How does a small protein grip a surface that mixes charged side chains, greasy patches and exposed backbone? Polar groups give up water on binding and need partners in return, while hydrophobic groups need a close fit. That is the problem posed by a site on the integron cassette protein VCH-CASS1 chain domain-containing protein from Bacteroidota, approached here with a nanobody.

The target sequence, possibly a single domain: MDRADHHAGNVEGVSLALLGAIVWKSDKEIEVREYNGSPANMIWFWVDGNRYAMSYNHSTEQIELKERTHKGGVLHSFDNTTSYQEIIEIFNNL

The starting nanobody: QVQLVESGGGLVQPGGSLRLSCAASGFTVSSAVFNWYRQVPGQGLEWVTSITYDGTLYYADSVKGRFTVSRDNPKSTVSLQMNSLKPEDTGVYYCMAVPREYYGKKHWGQGTQVTVSS

Computed backbone of the complex, before any changes:
């Protein structure tokens, strides 16, 4: 797997928590893709038959959760101000 | 109690414009992600646009350059300016909010009808 080198200190800690939440809730194989040559900056996963996309937004330095694809409705933006308790509740509501 | 109320829909000729409004209450508007969706007759719910709580704007390819989403935090409203309307834009438009303080729970308005017909 390619290293995730996106120079984003705003999301370093929250990224680990989000990966944990994805593994915790996903009920199918998690898909990871490179975008524009950047390693691992898009993840697709499934919860209860619904598909979600997670990607890093370089302009805002936040991680975004979207419905179905990276071109779907935005559900959340995450950065290091997002608590693990928020993440648990967010993933419980998917 | 969270409420979202859409307004501004109506009948308009092709090429015309409408401005939809979503009045929000019961949560911190500046801390919510807002989306506009539309229900097109004979099709499912289609995502149209998003505005994140930090102000990032996203548009579906079918509306880019014609629609503009904006938020007025002091007035607790989100607006959708729709220009150069086409018959394909006909549908019920829904405002959907995901307030941070409600931990990702989606909140929907009741919708406003937009009809583009000559």
């Amino acid at each position: 797997m390619d290293r995730a080198d996106h120079h984003a200190g705003n999301v370093e800690g929250v990224s680990l928590a989000l990966l944990g939440a994805i593994v915790w809730k996903s009920d199918k194989e998690i898909e990871v893709r490179e975008y524009n040559g950047s390693p691992a900056n898009m993840i697709w996963f499934w919860v209860d038959g619904n598909r979600y996309a997670m990607s890093y937004n370089h302009s805002t330095e936040q991680i975004e959760l979207k419905e179905r694809t990276h071109k779907g409705g935005v559900l959340h933006s995450f950065d290091n101000t997002t608590s693990y308790q928020e993440i648990i509740e967010i993933f419980n509501n998917l | 109690q969270v409420q979202l109320v859409e307004s501004g829909g109506g009948l308009v000729q092709p090429g015309g414009s409408l401005r939809l409004s979503c009045a929000a209450s019961g949560f911190t508007v500046s801390s919510a992600v807002f989306n506009w969706y539309r229900q097109v007759p004979g099709q499912g719910l289609e995502w149209v646009t998003s505005i994140t709580y930090d102000g990032t704007l996203y548009y579906a390819d079918s509306v880019k350059g014609r629609f503009t989403v904006s938020r007025d935090n002091p007035k607790s409203t989100v607006s959708l300016q729709m220009n150069s309307l086409k018959p394909e834009d006909t549908g019920v438009y829904y405002c959907m909010a995901v307030p941070r303080e409600y931990y990702g729970k989606k909140h929907w308005g009741q919708g406003t009808q937009v009809t583009v017909s000559s």

Every structure here is a prediction, and every binding outcome is computed from those structures rather than measured. Numbering runs sequentially along each chain, with no antibody scheme. Each trial mutates the template, meaning the best nanobody so far.

What happens with V33W, which enlarges a CDR1 valine resting against the target's V74? Predicted affinity decreases sharply. The nanobody no longer has a reliable modelled placement, probably because the indole ring needs more room than this spot offers.

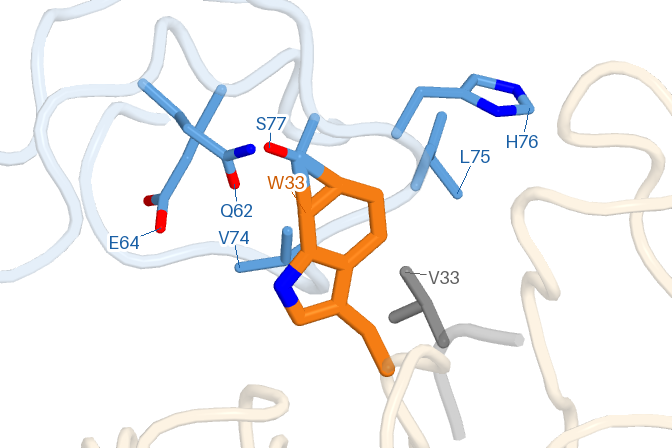
V33W is shown near target V74, L75 and H76, with the old side chain gray, the new one orange and target residues blue. These views use one predicted model apiece and draw its polar contacts as dashes; the discussion ignores those that don't recur across predictions.

How do N35F and Y58L fare together? In CDR1, N35 touches target G73 and hydrogen bonds to the V74 backbone; in CDR2, Y58 hydrogen bonds to target N57 and E64 and lies against E64, K66 and V74. The pair underperforms badly in silico. No convincing complex emerges, and since both mutations remove hydrogen-bonding groups, either could be responsible.

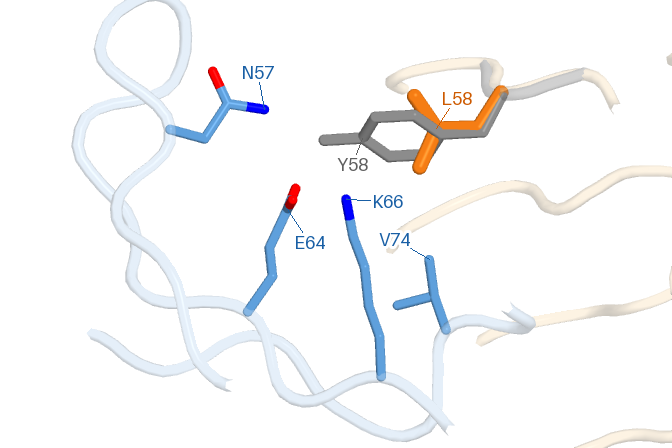
Y58L is overlaid on the template's pose, beside target N57, E64, K66 and V74.

What about Y53Q, at a CDR2 tyrosine that leans on target S77 and hydrogen bonds to its backbone? This mutation is expected to help, and it joins the template. The glutamine only grazes target Q62 and S77, so contacts do not explain the gain; a smaller polar group may simply fit more easily.

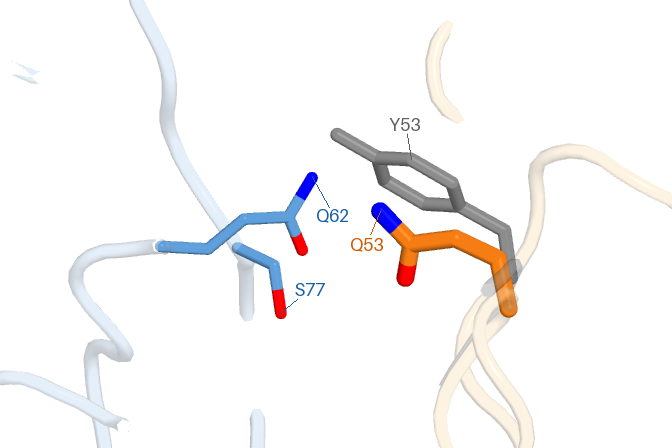
Y53Q is shown with target Q62 and S77.

What comes of combining D54S and Y103F? The nanobody's D54 touches target T60, while Y103 in CDR3 lies against target E86 and E89 and hydrogen bonds to N93 through its own backbone. Predicted affinity is essentially unchanged, so the template stays. These contacts all persist, and the nanobody's T52 now meets target V74. Neither the carboxylate nor the tyrosine hydroxyl seems essential.

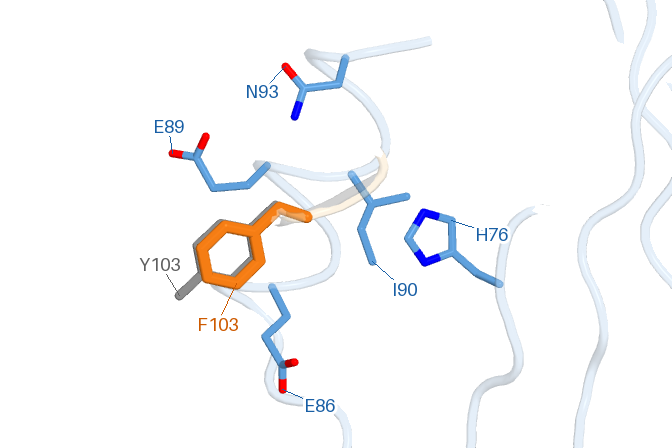
Y103F is shown with target H76, E86, E89, I90 and N93.

How does G104D behave, replacing a CDR3 glycine that just brushes target H76 and I90? It comes out behind in the prediction and is dropped. The aspartate presses against target N93, while the nanobody's Y103 gains contact with I90 but loses its backbone bond to N93. Adding a side chain probably shifts the loop.

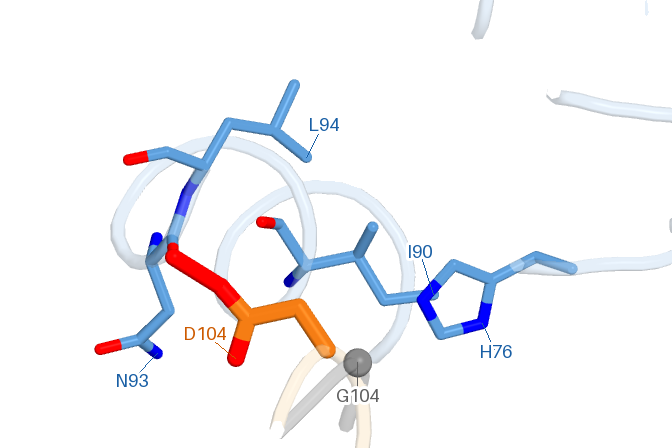
G104D is shown with target H76, I90, N93 and L94.

What does T56V do to a CDR2 position in faint contact with target N57 and T60? Predicted affinity holds about level, and threonine stays. Valine has nearly the same shape and sits just as lightly, suggesting that the hydroxyl contributes little.

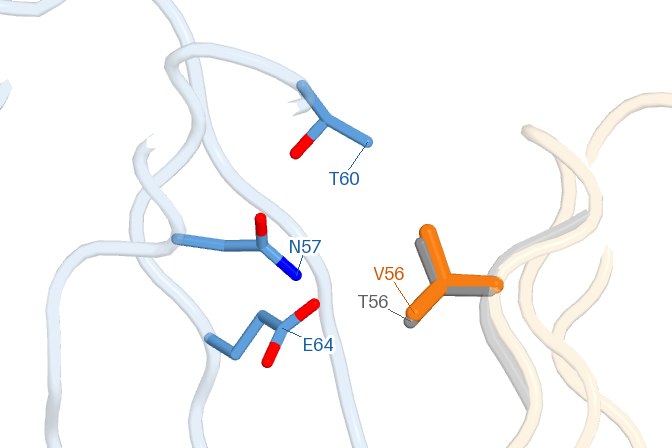
T56V is shown with target N57, T60 and E64.

What happens when N35F alone replaces the asparagine that touches target G73 and bonds to the V74 backbone? It is expected to hurt severely. Modelling finds no dependable pose, so this mutation is disruptive even without Y58L, whose own effect remains unknown. A phenyl ring cannot supply the hydrogen bond and may crowd the target's backbone.

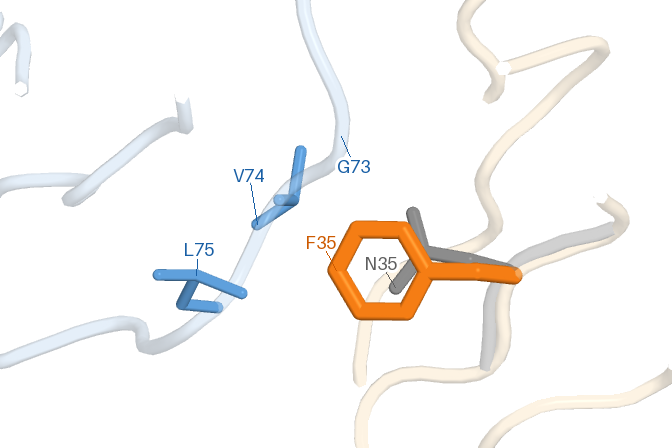
N35F is overlaid on the template's pose, beside target G73, V74 and L75.

Where does R100G lead? This CDR3 arginine forms a salt bridge with target E86 and hydrogen bonds to both the side chain and backbone of T81. Predicted affinity decreases, and arginine is retained. Glycine makes no lasting contact, and the nanobody's Y58 also slips off target K66. The arginine probably anchors the loop.

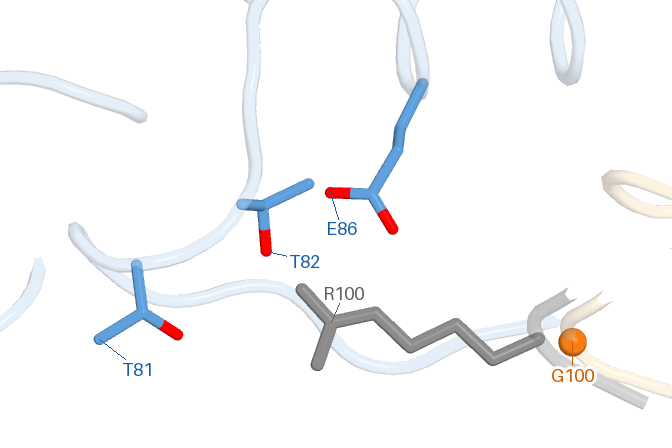
R100G is shown with target T81, T82 and E86.

What is the effect of Q53N, shortening the glutamine that grazes target Q62 and S77? The two designs are about even in silico, so glutamine stays. Asparagine skims the same residues, which suggests that the amide's exact reach matters little.

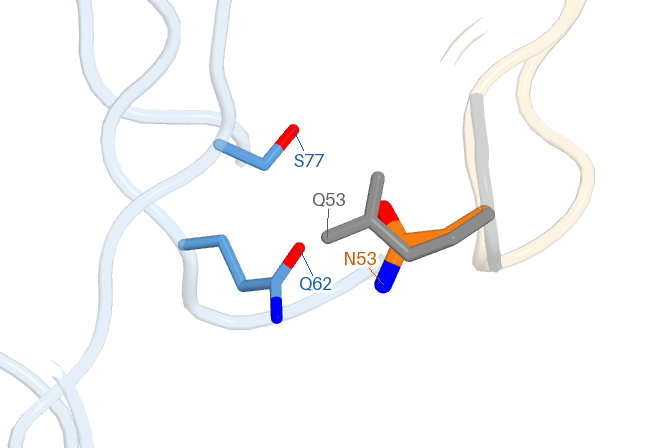
Q53N is shown with target Q62 and S77.

And S50L, at a CDR2 serine that sits against target V74 and hydrogen bonds to its backbone? The variant comes out far behind in the prediction, with no trustworthy binding arrangement. Leucine might seem a natural partner for valine, but it removes the hydroxyl and probably overfills the space.

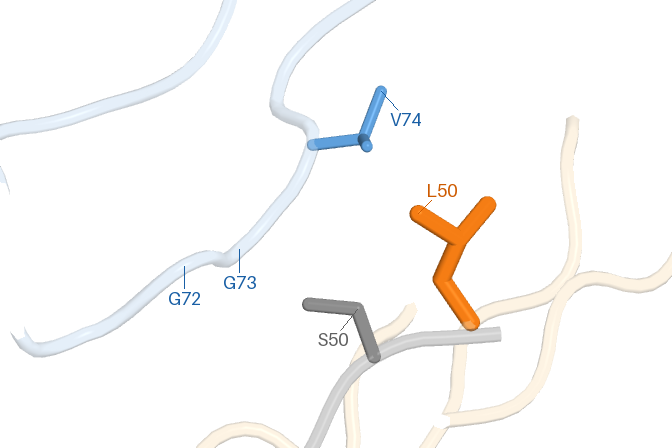
S50L is shown with target G72, G73 and V74.

How does R100Q compare with the arginine that engages target T81 and E86? It underperforms in silico and is set aside. Glutamine hydrogen bonds to E86 but loses the salt bridge and both bonds to T81. New contacts from the nanobody's Y103 to target I90, and from its K106 to target L75, do not compensate. Arginine's length and charge probably both count.

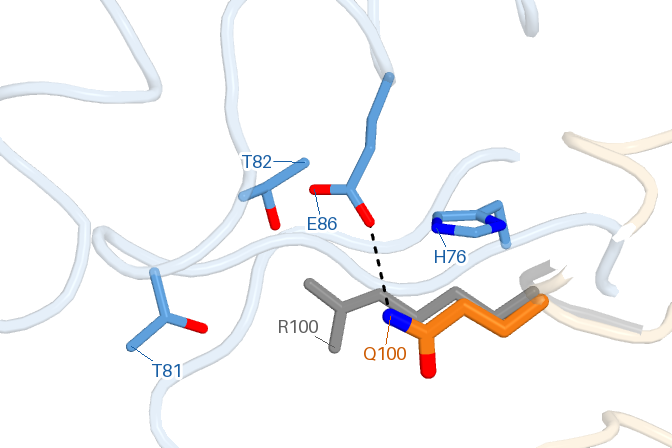
R100Q is shown with target H76, T81, T82 and E86.

What follows from V33I, which adds one carbon to the valine touching target V74? Predicted affinity increases, and the mutation enters the template. Isoleucine keeps that contact and also reaches target H76, apparently filling spare room without the bulk of tryptophan.

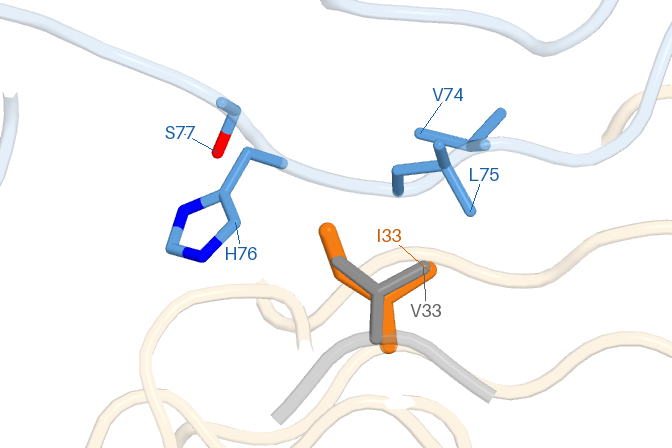
V33I is shown with target V74, L75, H76 and S77.

What does T56V do in this template, where the threonine hydrogen bonds to target N57? The prediction hardly moves, and the template stands. Valine gives up the bond and only brushes target N57 and T60. Perhaps water is as good a partner for these polar groups as they are for each other.

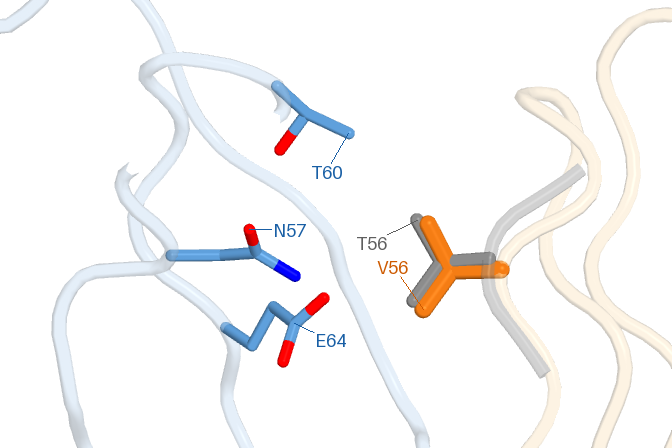
T56V is shown beside target N57, T60 and E64.

How do two aromatic rings, S50F and D54Y, fare in place of residues touching target V74 and T60, respectively? Predicted affinity decreases steeply, and the complex cannot be modelled with confidence. Crowding at position 50 would agree with the leucine result, although D54Y may contribute.

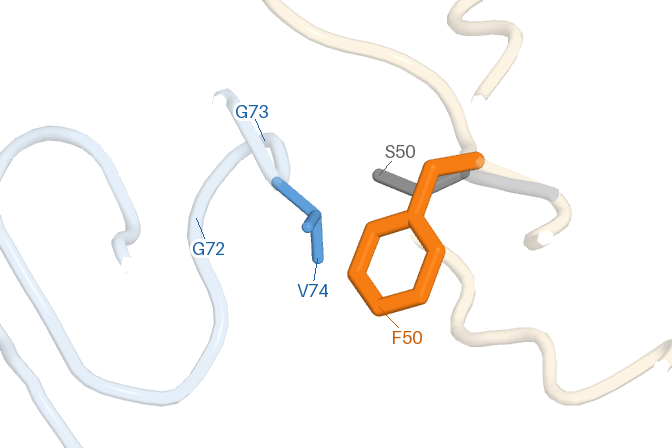
S50F is shown with target G72, G73 and V74.

What results from V98T with K106R in CDR3? Both original residues rest on target L75, and the lysine also forms a salt bridge with target E67. The pair comes out ahead in the prediction, and both are carried forward. T98 hydrogen bonds to the L75 backbone, while R106 stays against L75 without the salt bridge. Elsewhere, the nanobody's Y37 settles against target E67 and R100 gains a bond to target T81, though N35 leaves target G73. Satisfying exposed backbone is a plausible benefit, but neither mutation can be credited alone.

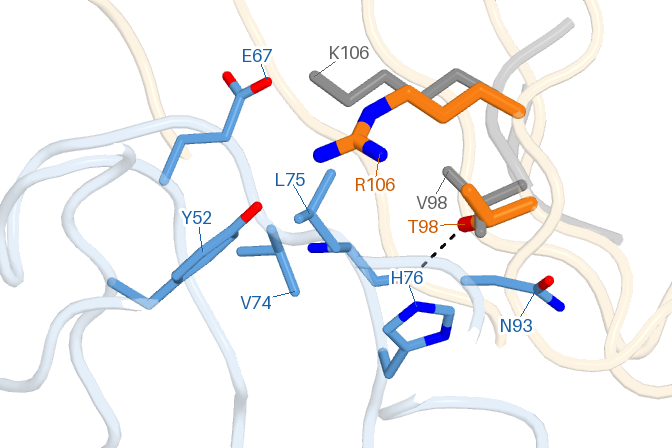
V98T and K106R are shown with target Y52, E67, V74, L75, H76 and N93.

What about I33A with T98K, changing the isoleucine against target V74 and H76 and the threonine bonded to the L75 backbone? Together they are expected to hurt greatly, and no credible pose remains. Alanine may leave a gap, and lysine may force a long, charged chain into close quarters; this trial cannot separate the two.

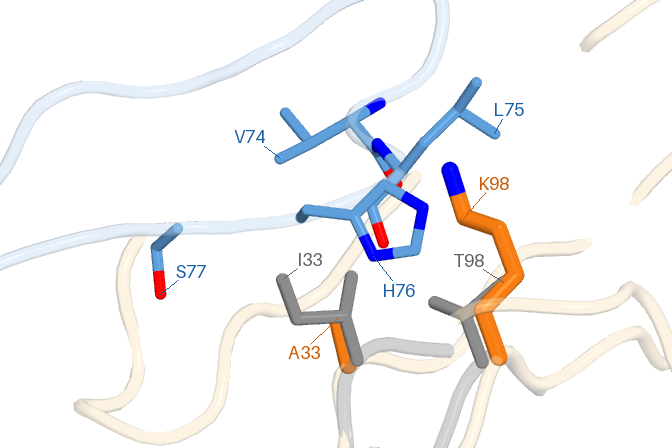
I33A and T98K are overlaid on the template's pose, beside target V74, L75, H76 and S77.

How does T56V fare alongside the revised CDR3, with threonine still bonded to target N57? Predicted affinity is again much the same, and the mutation is not adopted. Valine lightly touches target N57 and T60, reinforcing the impression that this hydrogen bond is optional.

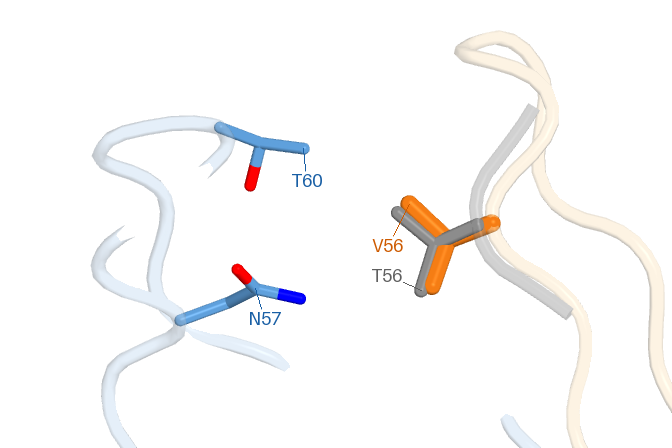
T56V is shown with target N57 and T60.

What happens when I33G removes the side chain resting on target V74 and H76? The variant underperforms in silico, so isoleucine stays. Glycine holds no consistent contact, and the changes spread: the nanobody's S50 and Q53 lose hydrogen bonds to target V74 and S77, and Y37 loses its packing against target E67. Its N35 and T98 gain contacts with target G73 and L75, but that is not enough. Isoleucine probably helps seat its neighbours.

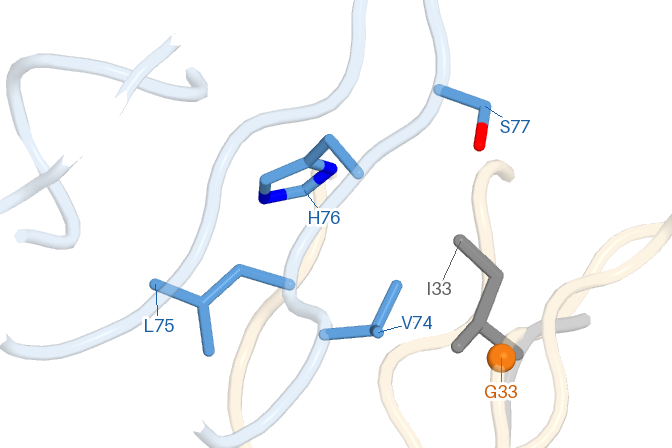
I33G is shown with target V74, L75, H76 and S77.

The best design overall carries V33I, Y53Q, V98T and K106R. It far outperforms the starting nanobody in silico, and its interface is modelled with confidence.

Its sequence: QVQLVESGGGLVQPGGSLRLSCAASGFTVSSAIFNWYRQVPGQGLEWVTSITQDGTLYYADSVKGRFTVSRDNPKSTVSLQMNSLKPEDTGVYYCMATPREYYGKRHWGQGTQVTVSS

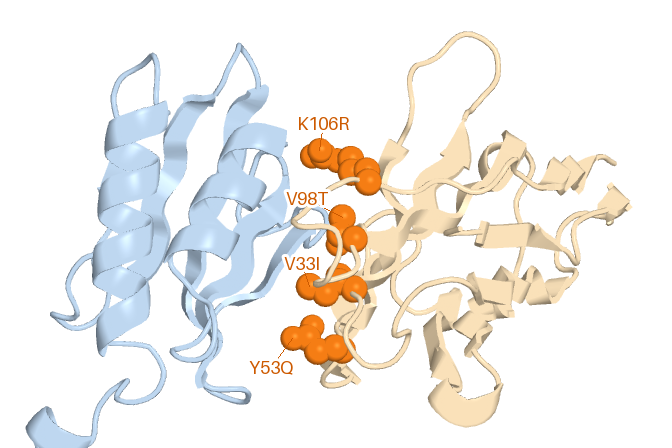
The whole final complex is shown with the target pale blue, the nanobody pale orange and the side chains that differ from the start as orange spheres.

So what does this target want? The predictions favor a close fit along its stretch from K71 to H76. That means a medium, branched hydrophobe at nanobody position 33, best isoleucine among those tried, and small polar residues at 35 and 50 that bond to the target's V74 backbone. Threonine at 98 extends this pattern to L75, though it is supported only together with R106. The nanobody's W47 covers target K71 to G73, while its Y37 and Y58 bond to target E67 and E64; none of these three is tested alone.

Around that core, the predictions favor arginine at 100 to span target T81 and E86, glycine at 104, and an amide at 53 near target Q62 and S77. Either aromatic tried at 103 appears able to lie against target E86 and E89, and positions 54 and 56 seem to tolerate modest changes. They disfavor bulky residues at 33, 35 or 50, glycine at 33, aspartate at 104, and the loss of the long, positive side chain at 100.